The target was molybdopterin-guanine dinucleotide biosynthesis protein A from Nisaea.

Target sequence: MTAIAALLLVSASLPASASSRHAGYYYPDTVSEEQYVSKAQKIPQATRESRLAFVSGVAKSVSERPYPPQRAMFAKGGDAEKLIIVSLYDDHMTTLAQARAVLALMTNVARTTKILRELQVESLFNFLDFCKMLGFTELTISDGRTYAHRFVIE

Starting minibinder sequence: MSEEKKARKRKRRFVKKLLKKGVPLSPLELIFIINYVEYTAKQFGEEDDEDAKEVLKLAKKRLKNQ

Backbone model:
């Protein structure tokens, strides 16, 4: 009997593709999803590059803050059409209501845009409508631990 | 004319002025403008409004070129 044969049997399986690993931020598989029918329209001129530029702009803005960022935003899919928001701070999320609270926060942030305020129509569109305008087809909100909820944007 | 219609006309004229002056607008701002004008024009049967048509033309052209 040779020790060589025993050593060959110890070779580990190759690392499997990690489930849903995304730009260094973990989020679990979704536990629930819902459809949102937007009154907004995707603008044909909003491209994959537009969606990536939006996400990159948020990342740059976060890196310039004096405090640690509370959330990460990134896009997935071959056309960068799947938007993900992951809580990076003690924003514990175990319910749909808590995920919707993050959506409401993002809506309020988006409504502070100067042109929206100048037009005085900030209540017309919520954050999912802005996502639709940019051409995102879904938004996933997650605590980065055990909970993720998906909005399918139509 | 209703107060709401007057407000829509003012907002279209305001945005038209920004576009014609070449005020810098981000792609997100241009996308919002297009959606706002398209949605409100369709909702209220105002697709033939000259300011609405001109805003859409200018905003779409600028967005394509940026």
């Amino acid at each position: 009997m040779t020790a060589i044969a025993a050593l060959l049997l110890v070779s580990a399986s190759l690392p499997a593709s990690a489930s849903s690993r995304h730009a260094g931020y973990y989020y679990p598989d979704t536990v629930s999803e819902e459809q949102y029918v937007s009154k907004a329209q995707k603008i044909p001129q909003a491209t994959r590059e537009s969606r990536l530029a939006f996400v990159s702009g948020v990342a740059k803005s976060v890196s310039e803050r004096p405090y640690p960022p509370q959330r990460a935003m990134f896009a997935k899919g071959g056309d960068a059409e799947k938007l993900i928001i992951v809580s990076l701070y003690d924003d514990h999320m175990t319910t749909l209501a808590q995920a919707r609270a993050v959506l409401a926060l993002m809506t309020n942030v988006a409504r502070t845009t100067k042109i929206l305020r100048e037009l005085q129509v900030e209540s017309l569109f919520n954050f999912l409508d802005f996502c639709k305008m940019l051409g995102f087809t879904e938004l996933t909100i997650s605590d980065g631990r055990t909970y993720a909820h998906r909005f399918v944007i139509e | 004319m209703s107060e709401e219609k007057k407000a829509r006309k003012r907002k279209r004229r305001f945005v038209k002025k920004l576009l014609k002056k070449g005020v810098p607008l981000s792609p997100l701002e241009l996308i919002f403008i297009i959606n706002y004008v398209e949605y409100t024009a369709k909702q209220f049967g105002e697709e033939d409004d000259e300011d609405a048509k001109e805003v859409l033309k200018l905003a779409k052209k600028r967005l394509k070129n940026q």

All structures and effects on binding described here were computed, and none was measured experimentally.

## Variant 1

The starting design received F32N and K64Y. Binder Phe32, on helix 2, lay against target Leu116, Leu119, Val121, Phe125 and Phe130, while Lys64, on helix 3, grazed target Gln45. Carrying both mutations, the binder formed a much weaker predicted interaction than the starting design. No reliable complex was obtained, but placing a polar amide in so hydrophobic a pocket was the likely cause.

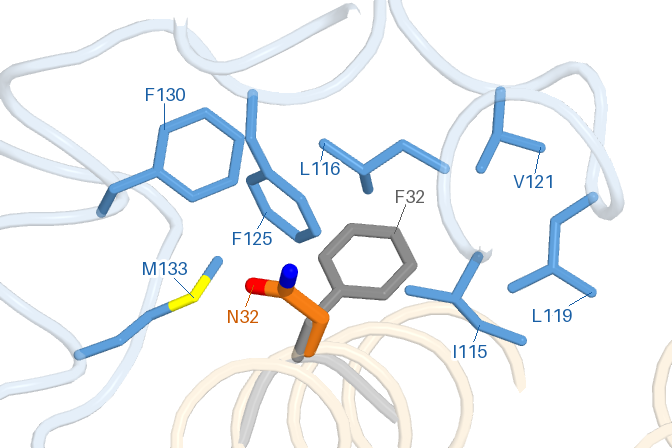
F32N overlaid on the earlier pose near target Leu116, Phe125 and Phe130, with the old side chain gray, the new one orange and target residues blue. The close-ups each come from a single predicted structure, whose polar contacts are dashed; only those that persist from model to model count as bonds in the text.

## Variant 2

I34F and L63T altered the binder's helix 2 contact with target Ile43 and its helix 3 contact with target Gln45, respectively. With these mutations, the modeled binder appeared to bind less tightly than the starting design. Its placement was uncertain, so the cost could not be traced to either the bulkier ring or the smaller, more polar threonine.

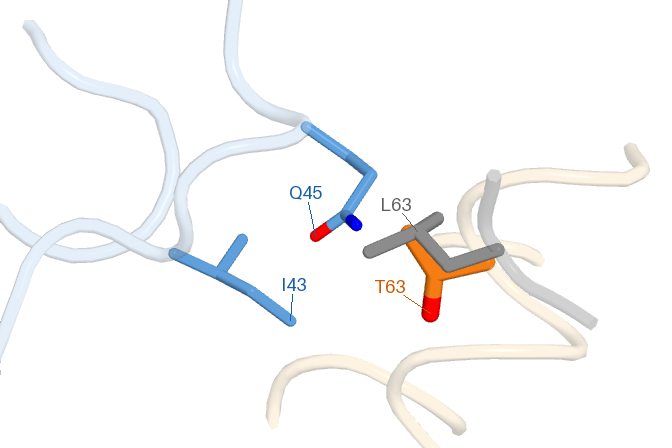
L63T beside target Ile43 and Gln45.

## Variant 3

N35Y was paired with K64Y's smaller counterpart, K64T. Binder Asn35, on helix 2, touched target Ala40, Phe125 and Met133 and hydrogen-bonded to the backbone of Gln41; binder Lys64 skimmed target Gln45. The prediction for this variant was looser binding than for the running best. No dependable pose emerged, although tyrosine was plausibly too large to reproduce the asparagine's backbone hydrogen bond.

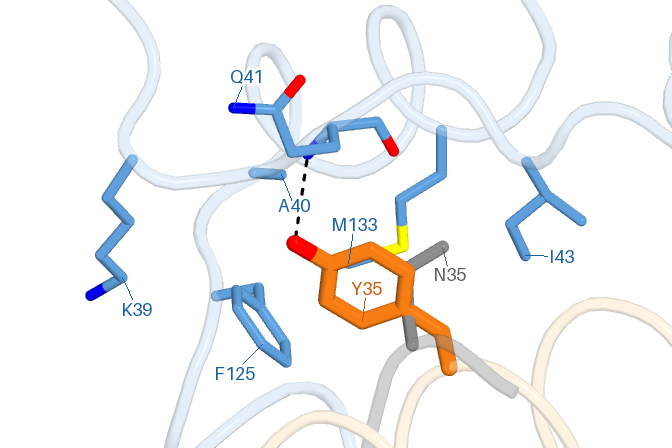
N35Y among target Ala40, Gln41, Phe125 and Met133.

## Variant 4

I34L and Y39R changed helix 2, where binder Ile34 met target Ile43 and binder Tyr39 rested on target Lys39 and Leu124. In this variant, the binder's predicted hold on the target was much weaker. The new contacts could not be assigned, but an arginine near target Lys39 may have introduced charge repulsion in place of aromatic packing.

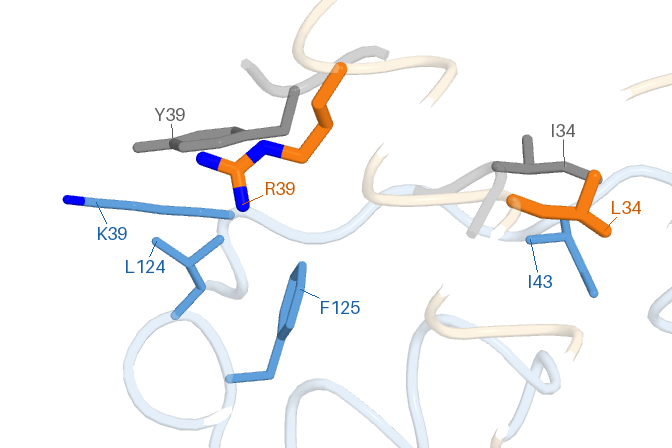
Y39R and I34L near target Lys39, Ile43 and Leu124.

## Variant 5

K11M and V15A fell on helix 1. Binder Lys11 touched target Leu119 and Val121 and hydrogen-bonded to the Leu119 backbone; binder Val15 also contacted that leucine. By the model's reckoning, the variant was a weaker binder than the running best. Its binding geometry was unresolved, but methionine cannot donate lysine's side-chain hydrogen bond and alanine offers less nonpolar surface, so either could have contributed.

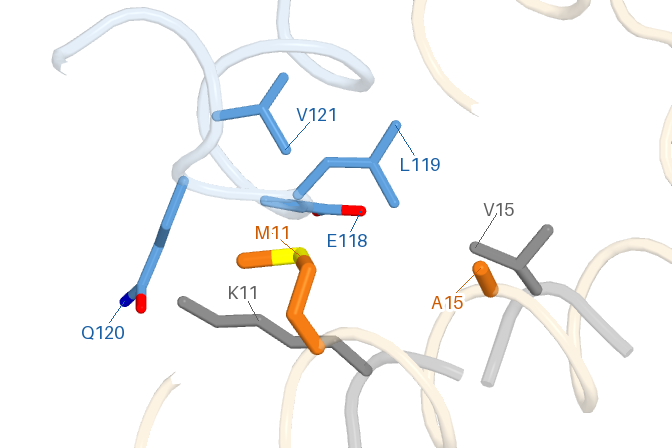
K11M and V15A beside target Leu119 and Val121.

## Variant 6

E29R and L63I replaced binder Glu29, which lay on helix 2 against target Ile115, and binder Leu63, which met target Gln45. Carrying this pair, the binder formed a weaker computed interaction than the running best. The charge reversal was the more drastic chemical change, but without a trustworthy pose the contacts offered no explanation.

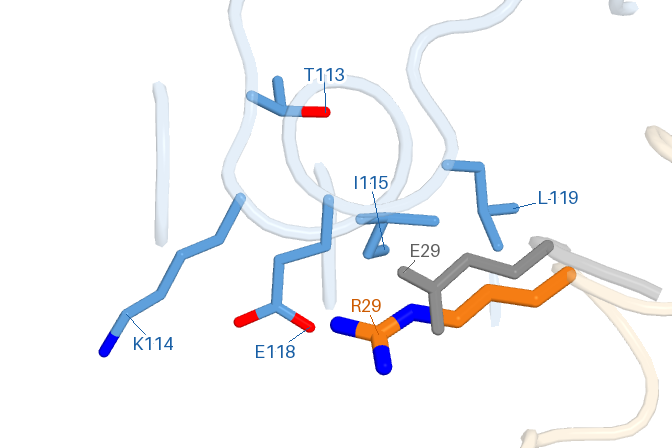
E29R near target Thr113, Lys114 and Ile115.

## Variant 7

I31K was combined with L63M. Binder Ile31, on helix 2, sat against target Ile43 and Met133, and binder Leu63 against target Gln45. With these mutations, the binder was predicted to bind far less tightly, and the starting design remained the running best. The variant could not be placed reliably; burying a charged lysine against nonpolar side chains was a probable penalty.

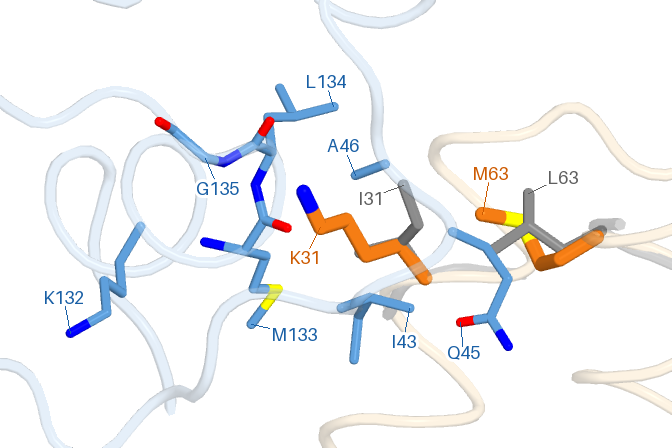
I31K and L63M overlaid on the earlier pose near target Ile43, Gln45 and Met133.

## Variant 8

I31A and F32V shortened adjacent binder side chains, the first facing target Ile43 and Met133 and the second the target pocket around Leu116 and Phe130. This variant was expected to bind more tightly than the running best, and both mutations were carried forward.

Binder Ala31 only brushed the target, while Val32 kept contact with target Leu116 and Phe130. Elsewhere, binder Lys11 gained a hydrogen bond to target Gln120, and binder Leu25 and Leu28 reached target Ile115 and Phe130, respectively, although some other packing was lost. The smaller side chains may together have let helix 2 seat better.

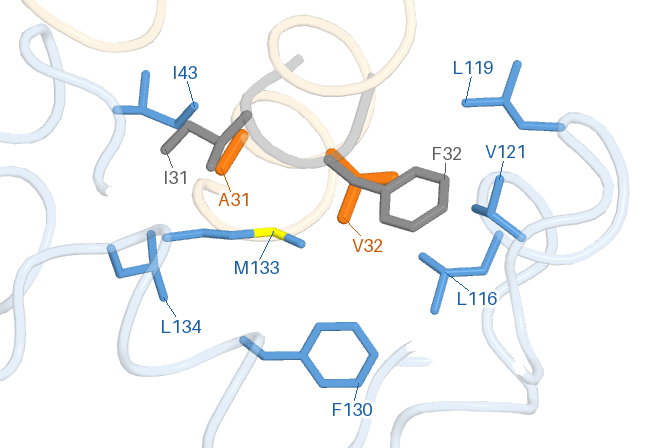
F32V and I31A among target Ile43, Leu116, Phe130 and Met133.

## Variant 9

L18K and I33E changed two binder residues facing target Ile115: Leu18 on helix 1 touched it lightly, and Ile33 on helix 2 lay against it. In this variant, the binder's modeled hold was much weaker than that of the running best. Binder Lys18 grazed target Glu118, binder Glu33 met target Leu119, and the hydrogen bond to target Gln120 disappeared. Stripping water from a carboxylate beside a leucine was probably costly.

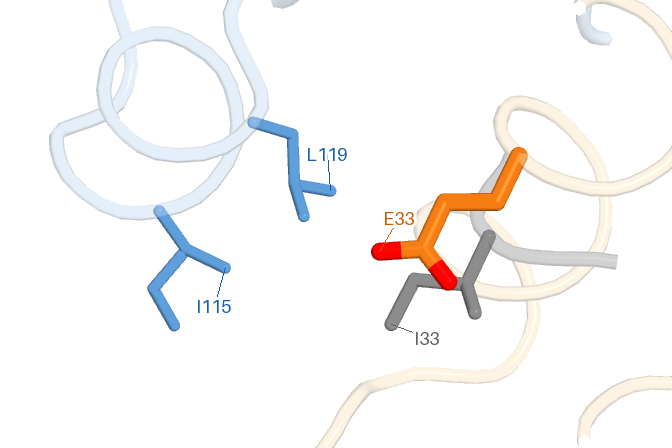
I33E beside target Ile115 and Leu119.

## Variant 10

I34Y was paired with L63I. Binder Ile34 touched target Ile43, while binder Leu63 now contacted target Ile43, Gln45 and Ala46 and hydrogen-bonded through its backbone to Ser50. By the model's reckoning, the variant was a stronger binder, and it became the running best.

Binder Tyr34 spanned target Ile43 and Pro44, and binder Ile63 retained target Ile43 and Gln45. Binder Val15, Ala31 and Tyr39 gained packing, whereas Leu25 and Lys60 lost some. The benefit may have reflected a small overall repositioning and could not be credited to either mutation alone.

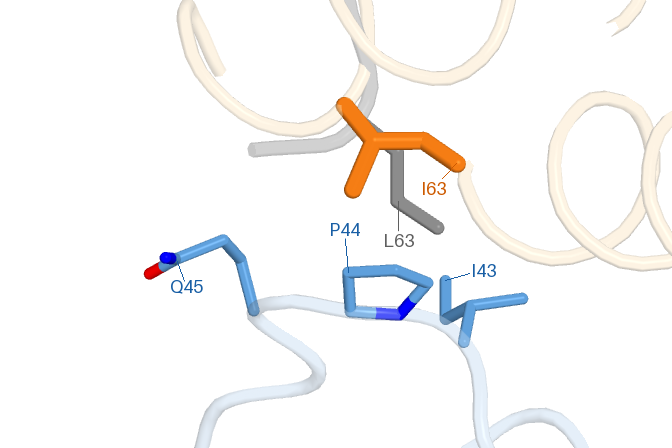
L63I near target Ile43, Pro44 and Gln45, with the old binder overlaid on the new pose.

## Variant 11

K11L and F14K altered helix 1. Binder Lys11 contacted target Leu119 and hydrogen-bonded to Gln120, and binder Phe14 rested on target Glu118. Carrying both mutations, the binder formed a far weaker predicted interaction than the running best. Binder Lys14 made a salt bridge with target Glu118, but binder Leu11 kept only the contact with target Leu119. The new ion pair apparently could not offset losing the hydrogen bond and aromatic surface.

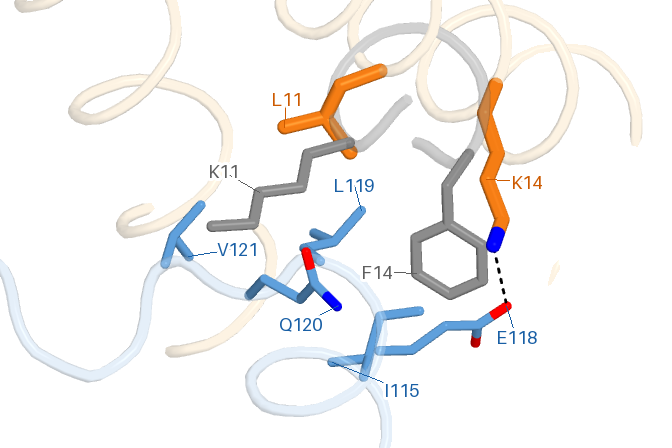
K11L and F14K beside target Glu118, Leu119 and Gln120.

## Variant 12

R10T accompanied V32L. Binder Arg10, on helix 1, had no persistent target contact, whereas binder Val32 nestled among target Leu116, Val121, Phe130 and Met133. With these mutations, the modeled binder appeared to bind less tightly. Binder Leu32 lost target Val121 but kept the other pocket contacts. Leucine's shape may have suited the pocket less well, though an effect of removing the arginine could not be excluded.

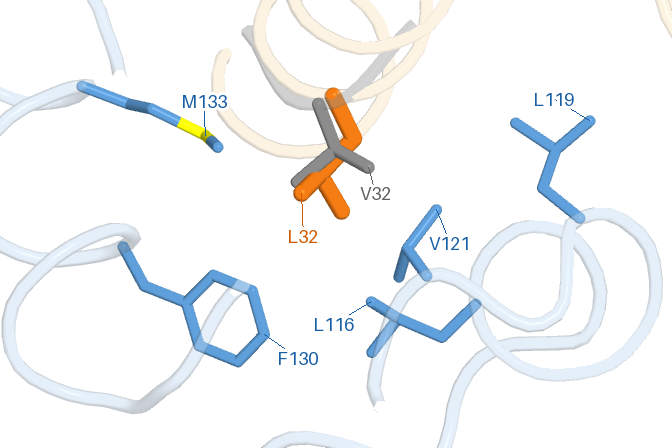
V32L among target Leu116, Val121, Phe130 and Met133.

## Variant 13

V32L was next combined with Y39V. Binder Val32 occupied the same pocket, and binder Tyr39 lay against target Lys39 and Phe125. This variant was predicted to bind much less tightly than the running best. Binder Leu32 again missed target Val121, binder Val39 scarcely reached target Lys39, and the hydrogen bond to target Gln120 was lost. The larger drop than in variant 12 suggested that valine was too short to replace the tyrosine.

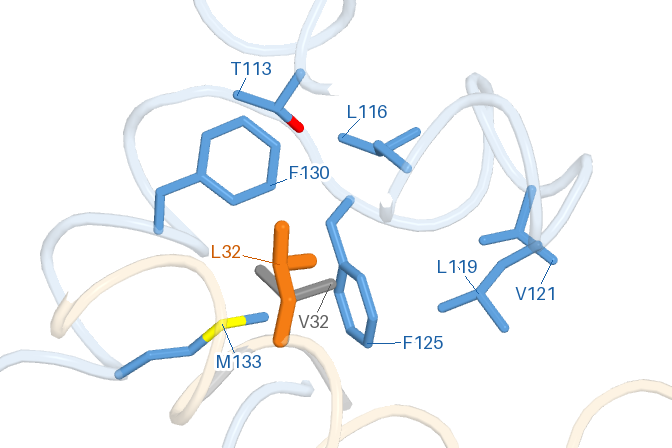
V32L near target Leu116, Val121, Phe125 and Phe130.

## Variant 14

I33E and Y39N replaced binder Ile33, which contacted target Ile115, and binder Tyr39, which contacted target Lys39 and Phe125. In this variant, the binder's computed hold on the target was much weaker. No well-defined complex resulted. Both mutations put polar groups at packing positions, and the outcome agreed with variant 9 in suggesting that glutamate was poorly tolerated at binder position 33.

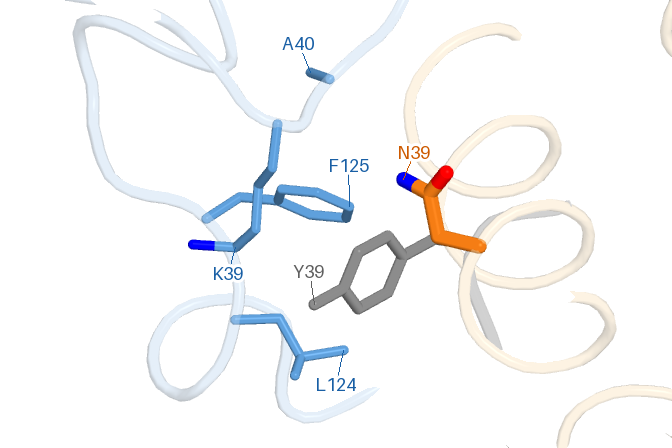
Y39N overlaid on the earlier pose near target Lys39 and Phe125.

## Variant 15

F14R and Y39I replaced two binder rings: Phe14, against target Glu118, and Tyr39, against target Lys39 and Phe125. By the model's reckoning, the variant was a weaker binder than the running best. Binder Arg14 hydrogen-bonded to the backbone of target Glu118 and touched Leu119, while binder Ile39 kept both of the tyrosine's partners. Packing lost by binder Ile33 and Tyr36 may have outweighed the new polar contacts.

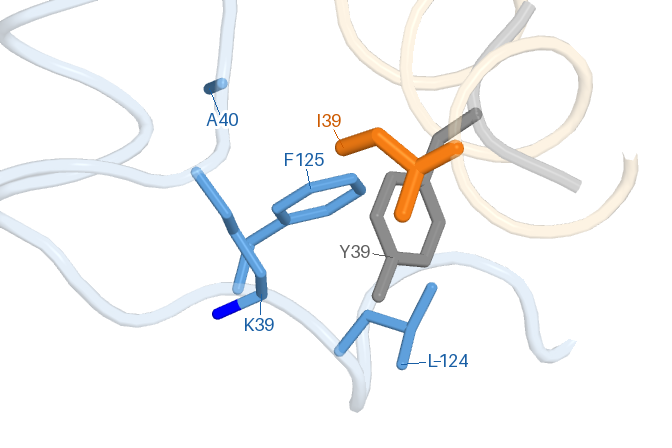
Y39I beside target Lys39 and Phe125.

## Variant 16

P27L was paired with Y34I, a return to the starting residue. On helix 2, binder Pro27 only skimmed target Ser50, Ala53 and Leu134, while binder Tyr34 covered target Ile43 and Pro44. Carrying these mutations, the binder formed a stronger predicted interaction than the running best, and both were kept.

Binder Leu27 settled against target Ile43, Ser50 and Leu134, whereas binder Ile34 made no lasting contact. Leucine's longer nonpolar side chain plausibly more than replaced the tyrosine's packing, although neither mutation was tested separately.

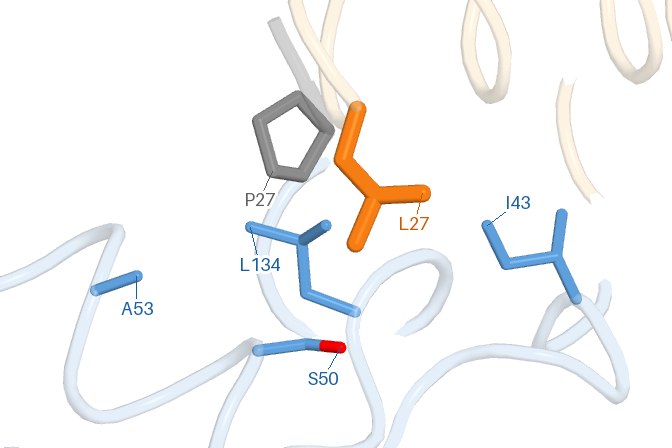
P27L among target Ile43, Ser50, Ala53 and Leu134.

## Variant 17

V32F was combined with K64L. Binder Val32 contacted target Leu116, Val121, Phe130 and Met133, and binder Lys64 brushed target Gln45. With these mutations, the modeled binder appeared to bind far less tightly. Binder Phe32 regained its original partners and binder Leu64 rested on target Gln45, but the hydrogen bond to target Gln120 and binder Leu18's contact with target Ile115 vanished. As variant 8 had suggested, the large ring may have hindered the seating of the surrounding interface.

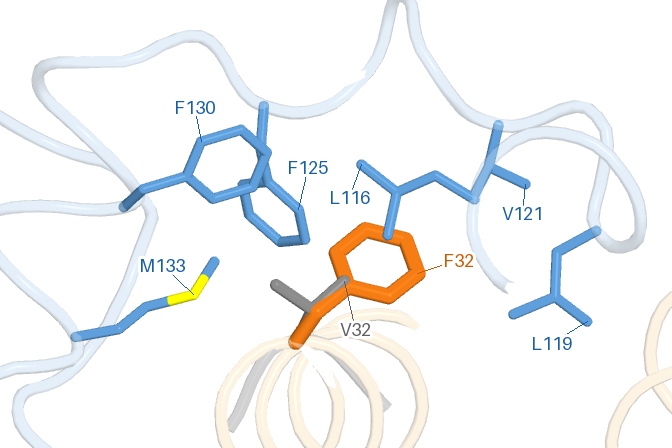
V32F among target Leu116, Leu119, Val121, Phe125 and Phe130.

## Final design and target preferences

Variant 16 was the best design overall. It differed from the start by P27L, I31A, F32V and L63I, and was predicted to bind far more strongly, with a confidently modeled interface.

Final sequence: MSEEKKARKRKRRFVKKLLKKGVPLSLLELAVIINYVEYTAKQFGEEDDEDAKEVLKLAKKRIKNQ

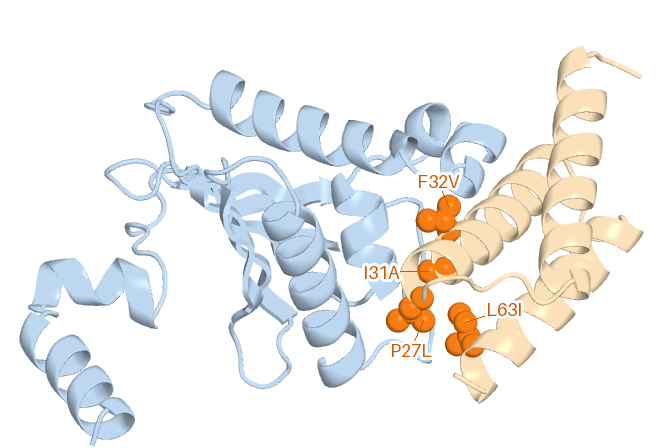
The final complex, with the target pale blue, the binder pale orange and side chains differing from the start as orange spheres.

The predictions favored a largely nonpolar binder helix 2 with closely matched side-chain sizes: leucine at position 27 against target Ile43 and Leu134, alanine at 31 against target Ile43 and Met133, and valine at 32 in the target pocket around Leu116 and Phe130. Binder Leu28, Ile33 and Tyr36 extended this surface. Binder Asn35 supplied a hydrogen bond to the backbone of target Gln41, and binder Tyr39 lay along target Lys39.

On helix 1, the favored designs kept Lys11 for hydrogen bonding to target Gln120 and the Leu119 backbone, with hydrophobic binder Phe14, Val15 and Leu18 covering target Ile115, Glu118 and Leu119. Helix 3 contributed Ile63 against target Gln45.

The predictions disfavored variants with charge at binder positions 31 or 33, a polar or larger residue in place of Val32, or replacements of binder Lys11, Phe14, Asn35 or Tyr39. Because mutations always came in pairs, these single-position preferences remained inferences.